# Editing a nanobody against a bacterial methyltransferase domain protein

The target is a bacterial protein containing a methylated-DNA-[protein]-cysteine S-methyltransferase DNA-binding domain.

Target sequence: MSKTRQKPAERRRSFNARVYEIVRIIPTGKIMTYGAIGRLIPPPRGVDGGAYEKVRARWVGYALADCPDDIPWHRVINAAGRVSPRPGYDGMRQRILLEQEGVIFDEHGRVNLQDYLWTPLASWLTRHGLRPARG

Starting nanobody: QVQLVETGGGLVQAGGSLRLSCATSGFTVSDAYMGWYRQAPGKERELVASILKDGTAIYADSVKGRFTISRDNAKNTISLEMNSLKPDDTAVYYCNIARSPRSRSDNWGQGTQVTVSS

Computed backbone of the complex, before any changes:
């Protein structure tokens, strides 16, 4: 007998829970990118690995767009070192929260990612069933 | 259905004070992310102050220490107390509401004009 496949809504909730687990432990004054978080999360069951690679960073963004209030969503930015410029997003709120934690934006609205990037310890990742960071 | 009505603007001399109010209908202010924004002529609309669901207030650097955002859940309003006003604070002020921490609504009121003379 074939196993019951996970419904799309359950798959999304499962993926989002993994995003929140990672983001919750980003230290004050440190940052991760959407892509870095997406690379740590294994593909949900029933999702093609190649297709997943193309969408996982965007799925992280969706998870954080409407996340619980206790999630430090402001510590996640794009790979260009910017808060999102998209209409409907309030990048000014995110920037203010980061600046209060000591993150410095340059005159072009970018952070130097080398100064702030953080990743969970390998042992933490293994314990939580997540993929290695691979540097 | 969501309506935002800003009041309390006016003409004031530099160093003066004003208190803006945002009357809201169609949602509950305690369930939302609220903010005051302003737009000066020739400039983009910018966030001035925001209050999170848990009551935490954040401010743009340009107004920190001079402006205070507050929320009155019983009246379903938010306010912006503006002290030590400067000519650079001259703008139309808008309130906004969003249901998520990263977003803002496309639903804007008419705003209230604040003019600070030197």
């Amino acid at each position: 007998m074939s196993k019951t496949r996970q419904k799309p809504a359950e798959r999304r909730r499962s993926f989002n829970a993994r995003v929140y687990e990672i983001v919750r432990i980003i230290p004050t004054g440190k940052i991760m990118t959407y892509g870095a978080i997406g690379r740590l999360i294994p593909p949900p069951r029933g999702v093609d690995g190649g297709a997943y690679e193309k969408v996982r960073a965007r799925w992280v963004g969706y998870a954080l767009a409407d996340c619980p209030d206790d999630i430090p969503w402001h510590r996640v930015i794009n790979a260009a070192g910017r808060v999102s410029p998209r209409p409907g997003y309030d990048g000014m709120r995110q920037r203010i929260l980061l600046e209060q934690e000591g993150v410095i934006f340059d005159e072009h609205g970018r952070v130097n990612l080398q100064d702030y990037l953080w990743t969970p310890l390998a042992s933490w990742l293994t314990r939580h069933g997540l993929r290695p960071a691979r540097g | 259905q969501v309506q935002l009505v800003e009041t309390g603007g006016g003409l004031v001399q530099a160093g003066g004070s004003l208190r803006l109010s945002c009357a809201t209908s169609g949602f509950t202010v305690s369930d939302a992310y609220m903010g005051w924004y302003r737009q000066a002529p020739g400039k983009e609309r910018e966030l001035v102050a925001s209050i999170l669901k848990d009551g935490t207030a954040i401010y743009a650097d340009s107004v920190k220490g001079r402006f205070t955002i507050s929320r009155d859940n019983a009246k379903n309003t938010i306010s912006l107390e503006m002290n030590s006003l400067k000519p650079d604070d001259t703008a139309v002020y808008y309130c906004n509401i969003a249901r998520s921490p990263r977003s803002r609504s496309d639903n804007w009121g008419q705003g209230t004009q604040v003019t600070v003379s030197s």

The site combines helical target residues, including Leu64, Ala65 and Arg93, with loops carrying Asp69, Trp73 and Gly88 through Gly91. The nanobody meets it with all three CDRs and part of its framework.

Every structure and binding outcome here is computed, not measured. Numbering runs sequentially along each chain, and each mutant is built from and compared with the incumbent, the best design so far.

## P101A

P101A, in CDR3, is predicted to be harmless but no help, so the incumbent stays. Like proline, alanine rests against the target's Trp73 and hydrogen-bonds through its backbone to Arg93. The proline ring seems dispensable here.

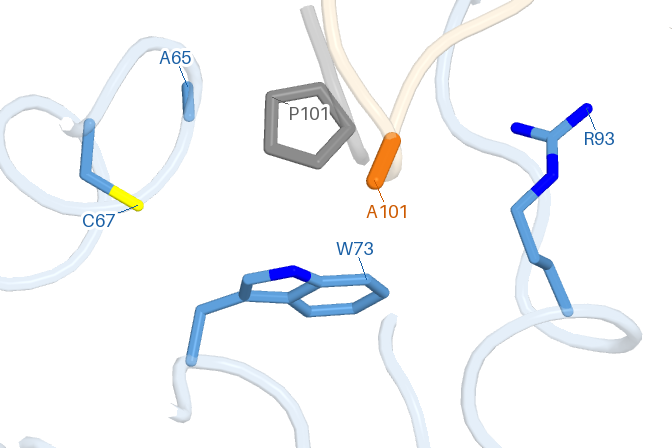
P101A near target Ala65, Cys67, Trp73 and Arg93, with the old side chain gray, the new one orange and target residues blue. Throughout, dashed lines are the polar contacts of just the one model drawn; only those that persist from model to model count as bonds in the text.

## R104P

R104P is expected to reduce affinity and is dropped. This CDR3 arginine makes a backbone-to-backbone hydrogen bond with target Gly88, while the mutant has no reliable docked structure. Proline lacks an amide hydrogen and restricts the backbone, either of which could disturb that pairing.

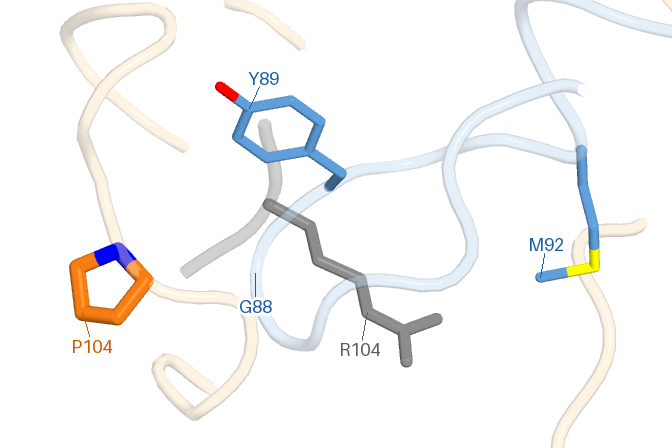
R104P, with the designs overlaid, near target Gly88, Tyr89 and Met92.

## D54N+P101R

D54N+P101R is predicted to bind better and becomes the incumbent. In CDR2, Asp54 has no stable contact, whereas Asn54 lies against target Asp69 and bonds to it through the backbone. Arg101 keeps proline's contact with Trp73, hydrogen-bonds to the target backbone at Leu64, Ala65 and Cys67, and forms a salt bridge with Asp69.

Removing a negative charge and adding a positive one both plausibly suit this acidic patch, though this mutant cannot separate their effects.

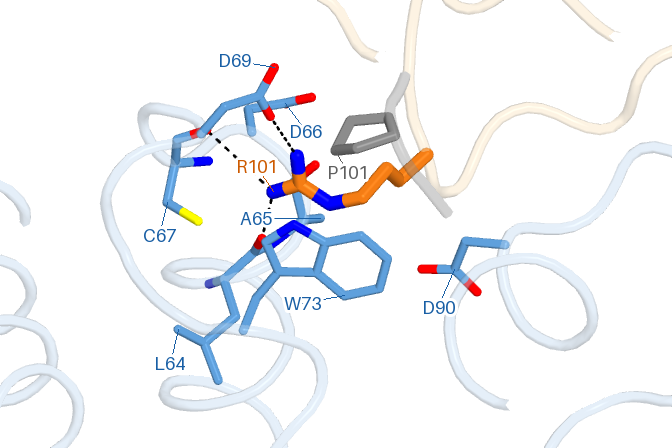
P101R, with the designs overlaid, near target Leu64, Ala65, Cys67, Asp69 and Trp73.

## Y33F+N54D

A large predicted loss follows Y33F+N54D, which is discarded. The mutant cannot be placed on the target with confidence. Phenylalanine removes the CDR1 hydroxyl that bonds to target Asp69, and aspartate restores a negative charge beside that same carboxylate. Either could contribute.

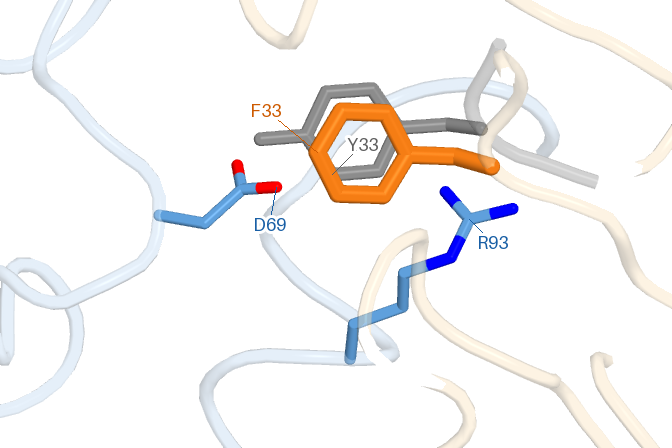
Y33F near target Asp69 and Arg93.

## M34T

M34T is predicted to improve binding and is carried forward. The binder's Met34, in CDR1, only grazes target Arg93, and threonine makes no lasting contact, so the contacts do not explain the result.

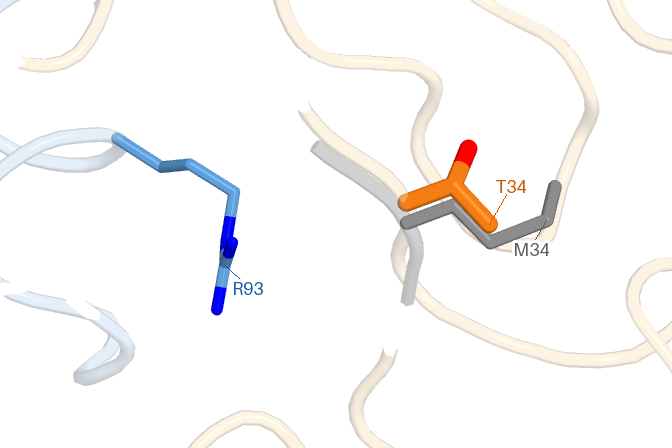
M34T near target Arg93.

## R101L+S103T

R101L+S103T is predicted to impair binding, and the incumbent stands. Leucine still touches target Ala65, Trp73 and Asp90, but its side chain cannot replace arginine's hydrogen bonds to the Leu64 and Ala65 backbone. Position 103 makes little contact as either serine or threonine. The lost bonds are a likely cause, although both edits may matter.

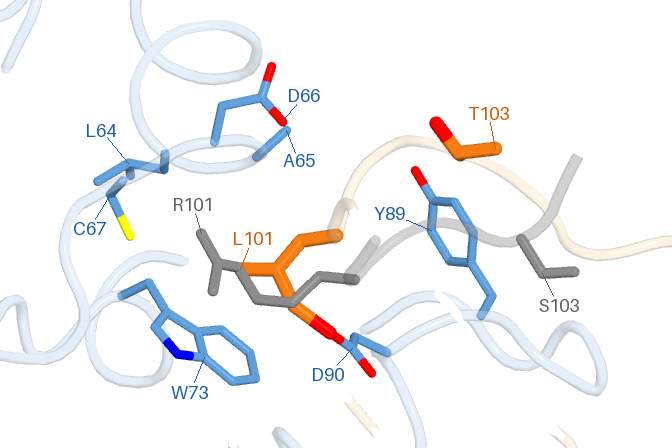
R101L+S103T near target Leu64, Ala65, Trp73, Tyr89 and Asp90.

## R101I

R101I alone is also predicted to bind worse and is set aside. Isoleucine leans on target Trp73 and Asp90 but loses all of arginine's hydrogen bonds. Hydrophobic bulk appears to be a poor substitute for a long donor that reaches backbone carbonyls.

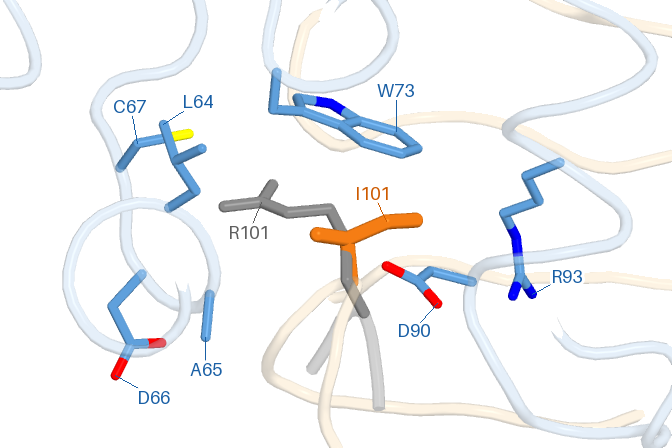
R101I near target Leu64, Ala65, Trp73 and Asp90.

## I58F+R102F

I58F+R102F is expected to enhance affinity and takes over as the incumbent. Phe58, in CDR2, covers the same target residues as isoleucine: Arg93, Ile96 and Leu97.

The bigger structural change is in CDR3. Arg102 by now only brushes target Asp90, while Phe102 nestles among Leu64, Ala65, Trp73 and Tyr89 and pairs its backbone with Asp90's. An aromatic ring should suit this largely nonpolar pocket, though Phe58 may share the credit.

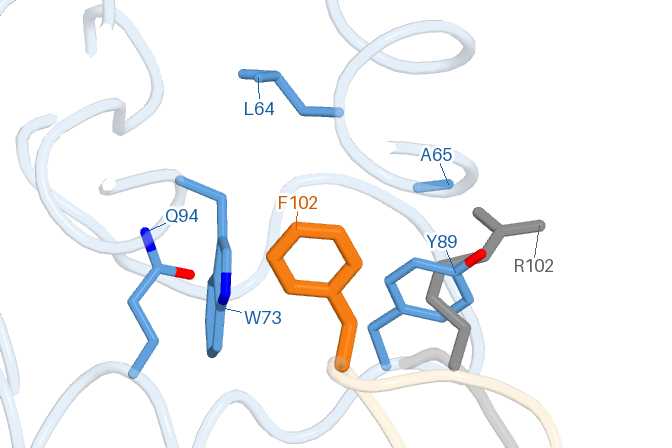
R102F, with the designs overlaid, near target Leu64, Ala65, Trp73 and Tyr89.

## Y33W

Y33W is predicted to be very harmful and is rejected. Tryptophan still touches target Asp69 but loses tyrosine's hydrogen bond to it. The larger ring apparently cannot put a donor where the hydroxyl sits.

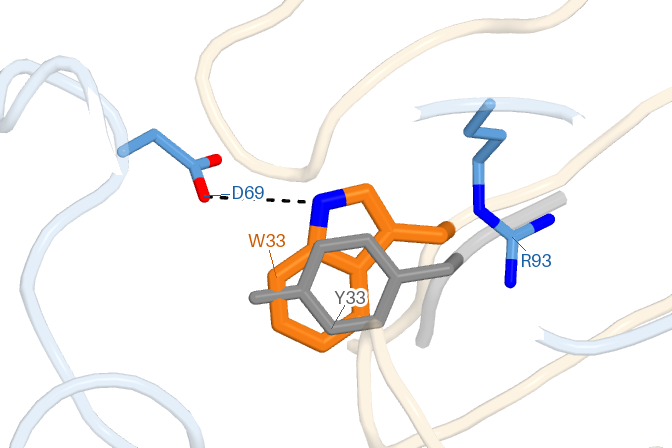
Y33W near target Asp69 and Arg93.

## F102L

F102L is expected to reduce affinity sharply, so phenylalanine stays. Leucine holds on to target Trp73 alone, giving up Leu64, Ala65, Tyr89 and the backbone bond with Asp90. Being hydrophobic is seemingly not enough, and the pocket may need the ring's size and flat shape.

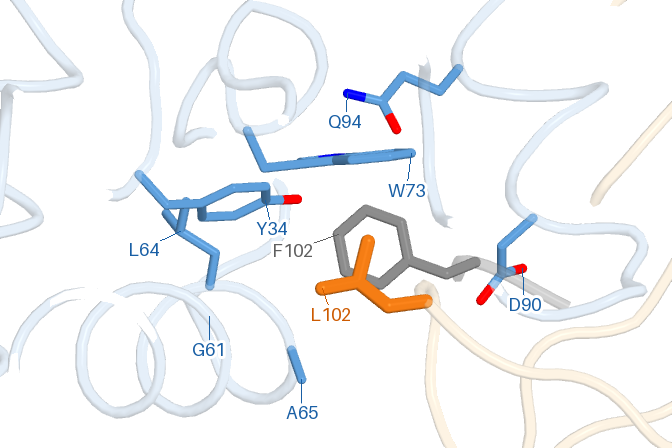
F102L near target Leu64, Ala65, Trp73 and Asp90.

## S100K+R104Q

S100K+R104Q is predicted to bind far worse and is not kept. In the incumbent, Ser100 and Arg104 make only glancing contact with target Arg93 and Asp90, respectively, and the mutant has no dependable pose. Lysine could crowd the interface or repel Arg93, but such faint contacts leave the cause open.

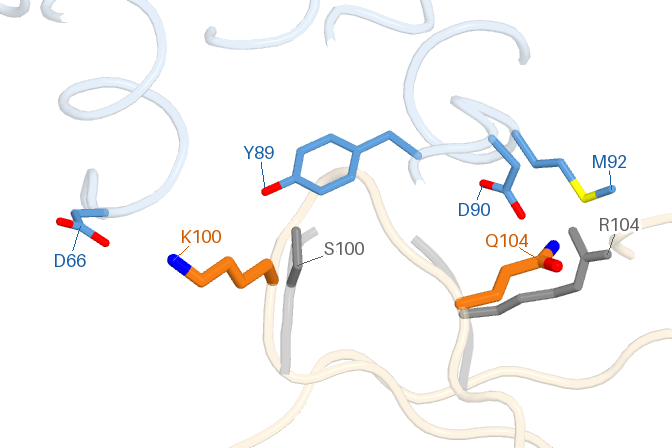
S100K+R104Q, with the designs overlaid, near target Asp66, Tyr89, Asp90 and Met92.

## S50Y

With S50Y comes a large predicted loss, and the incumbent holds. Tyrosine preserves this CDR2 serine's hydrogen bond to target Arg93 and adds packing against it, yet the binder's Tyr33 stops packing against target Asp69. The ring may be too bulky, shifting its neighbours despite the added contact.

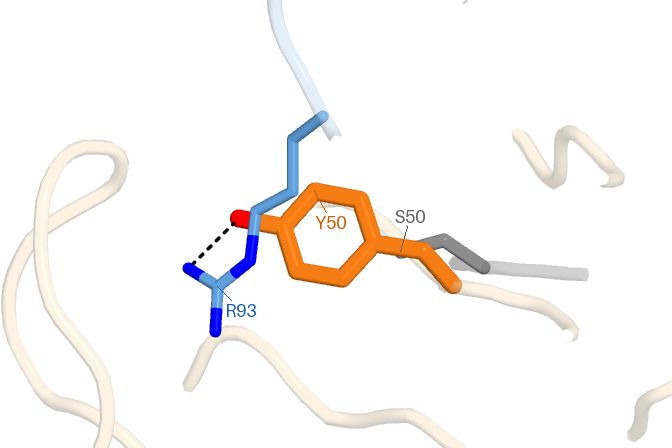
S50Y near target Arg93.

## Y33F+F102R

Y33F+F102R is predicted to impair binding severely and is dropped. It removes both the hydroxyl that bonds to target Asp69 and the ring that fills the pocket by Trp73, and no convincing complex emerges. Both features look useful, but their shares of the effect are unknown.

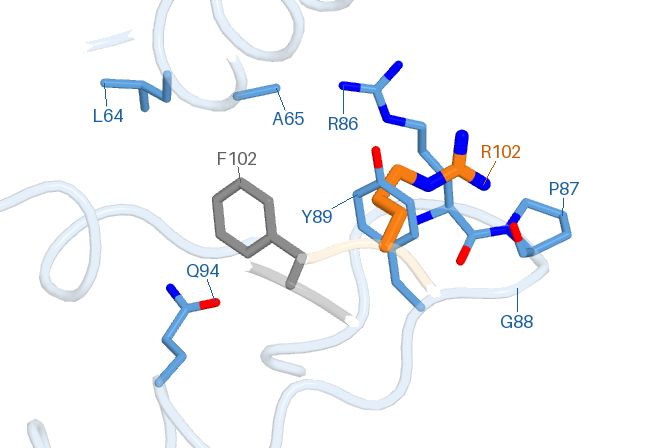
F102R, with the designs overlaid, near target Leu64, Ala65, Gly88 and Tyr89.

## R104S

R104S gives a predicted gain and becomes the incumbent. Where arginine scarcely reaches target Asp90, serine hydrogen-bonds to it through both side chain and backbone. The binder's Ser103 also gains bonds to Asp90, and its Ser100 gains a backbone bond to target Arg93. A small polar residue probably lets CDR3 settle closer, which here seems worth more than an opposite charge.

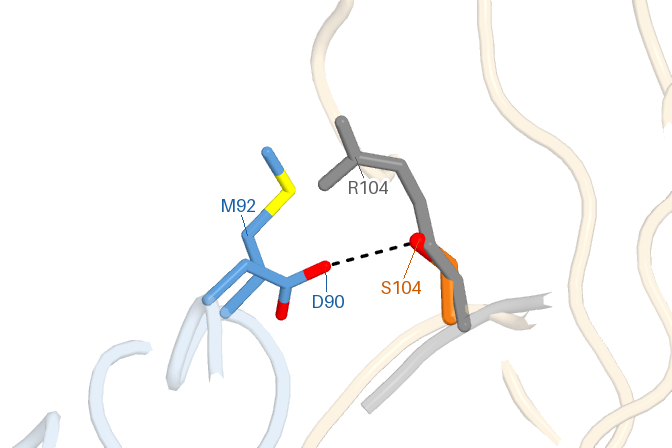
R104S near target Asp90 and Met92.

## R101L+F102R

R101L+F102R is expected to reduce affinity greatly and is discarded. No trustworthy pose is found. Leucine cannot make Arg101's salt bridge to target Asp69 or its side-chain hydrogen bonds, and arginine replaces the ring in the neighbouring pocket. The two positions seem to want different chemistry: a charged donor at 101 and a hydrophobic ring at 102.

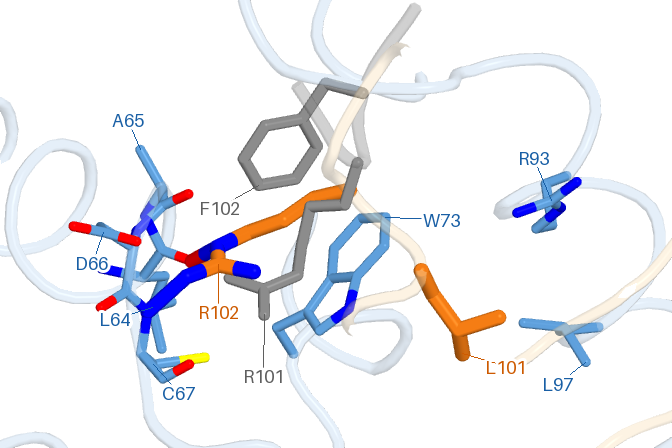
R101L+F102R near target Leu64, Ala65, Cys67, Trp73 and Arg93.

## R101P

R101P is predicted to bind much worse, leaving the incumbent in place. Restoring the original proline removes the side chain that bonds to target Leu64, Ala65, Cys67 and Asp69, and the docking becomes uncertain. This single edit supports a central role for Arg101 in the current interface.

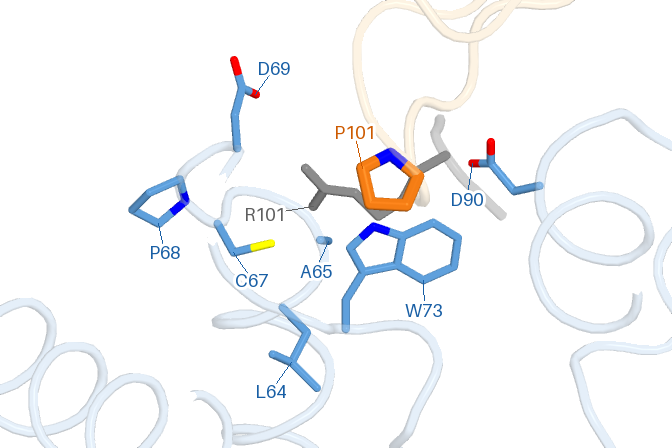
R101P near target Leu64, Ala65, Cys67, Asp69 and Trp73.

## The final design

The best design carries M34T+D54N+I58F+P101R+R102F+R104S. It is predicted to bind far better than the starting nanobody, with a confidently modelled interface.

Final sequence: QVQLVETGGGLVQAGGSLRLSCATSGFTVSDAYTGWYRQAPGKERELVASILKNGTAFYADSVKGRFTISRDNAKNTISLEMNSLKPDDTAVYYCNIARSRFSSSDNWGQGTQVTVSS

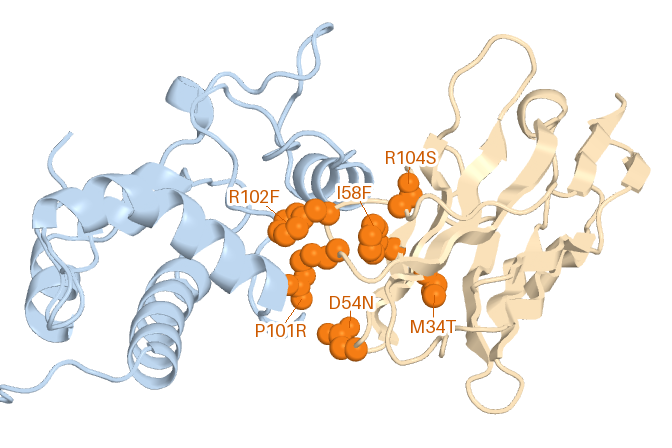
The final complex, with the target pale blue, the binder pale orange and side chains that differ from the start shown as orange spheres.

## What this target wants

The predictions favor a CDR3 with three complementary features. Arginine at 101 reaches the target's Leu64, Ala65 and Cys67 backbone and pairs with Asp69. Phenylalanine at 102 fills the pocket lined by Trp73 and Tyr89. Serine at 104, together with the binder's Ser103, hydrogen-bonds to target Asp90.

Outside CDR3, they favor Tyr33 as a donor to target Asp69 and a small Ser50 beside target Arg93. The binder's Asn54, neutral next to Asp69, and Phe58, spread over the Arg93, Ile96 and Leu97 surface, fit their surroundings, but neither is tested alone. Threonine is preferred to methionine at binder position 34 for reasons the interface does not reveal.

The models argue against aliphatic side chains or proline in place of Arg101, leucine at 102, proline at 104, and larger side chains at 33 or 50.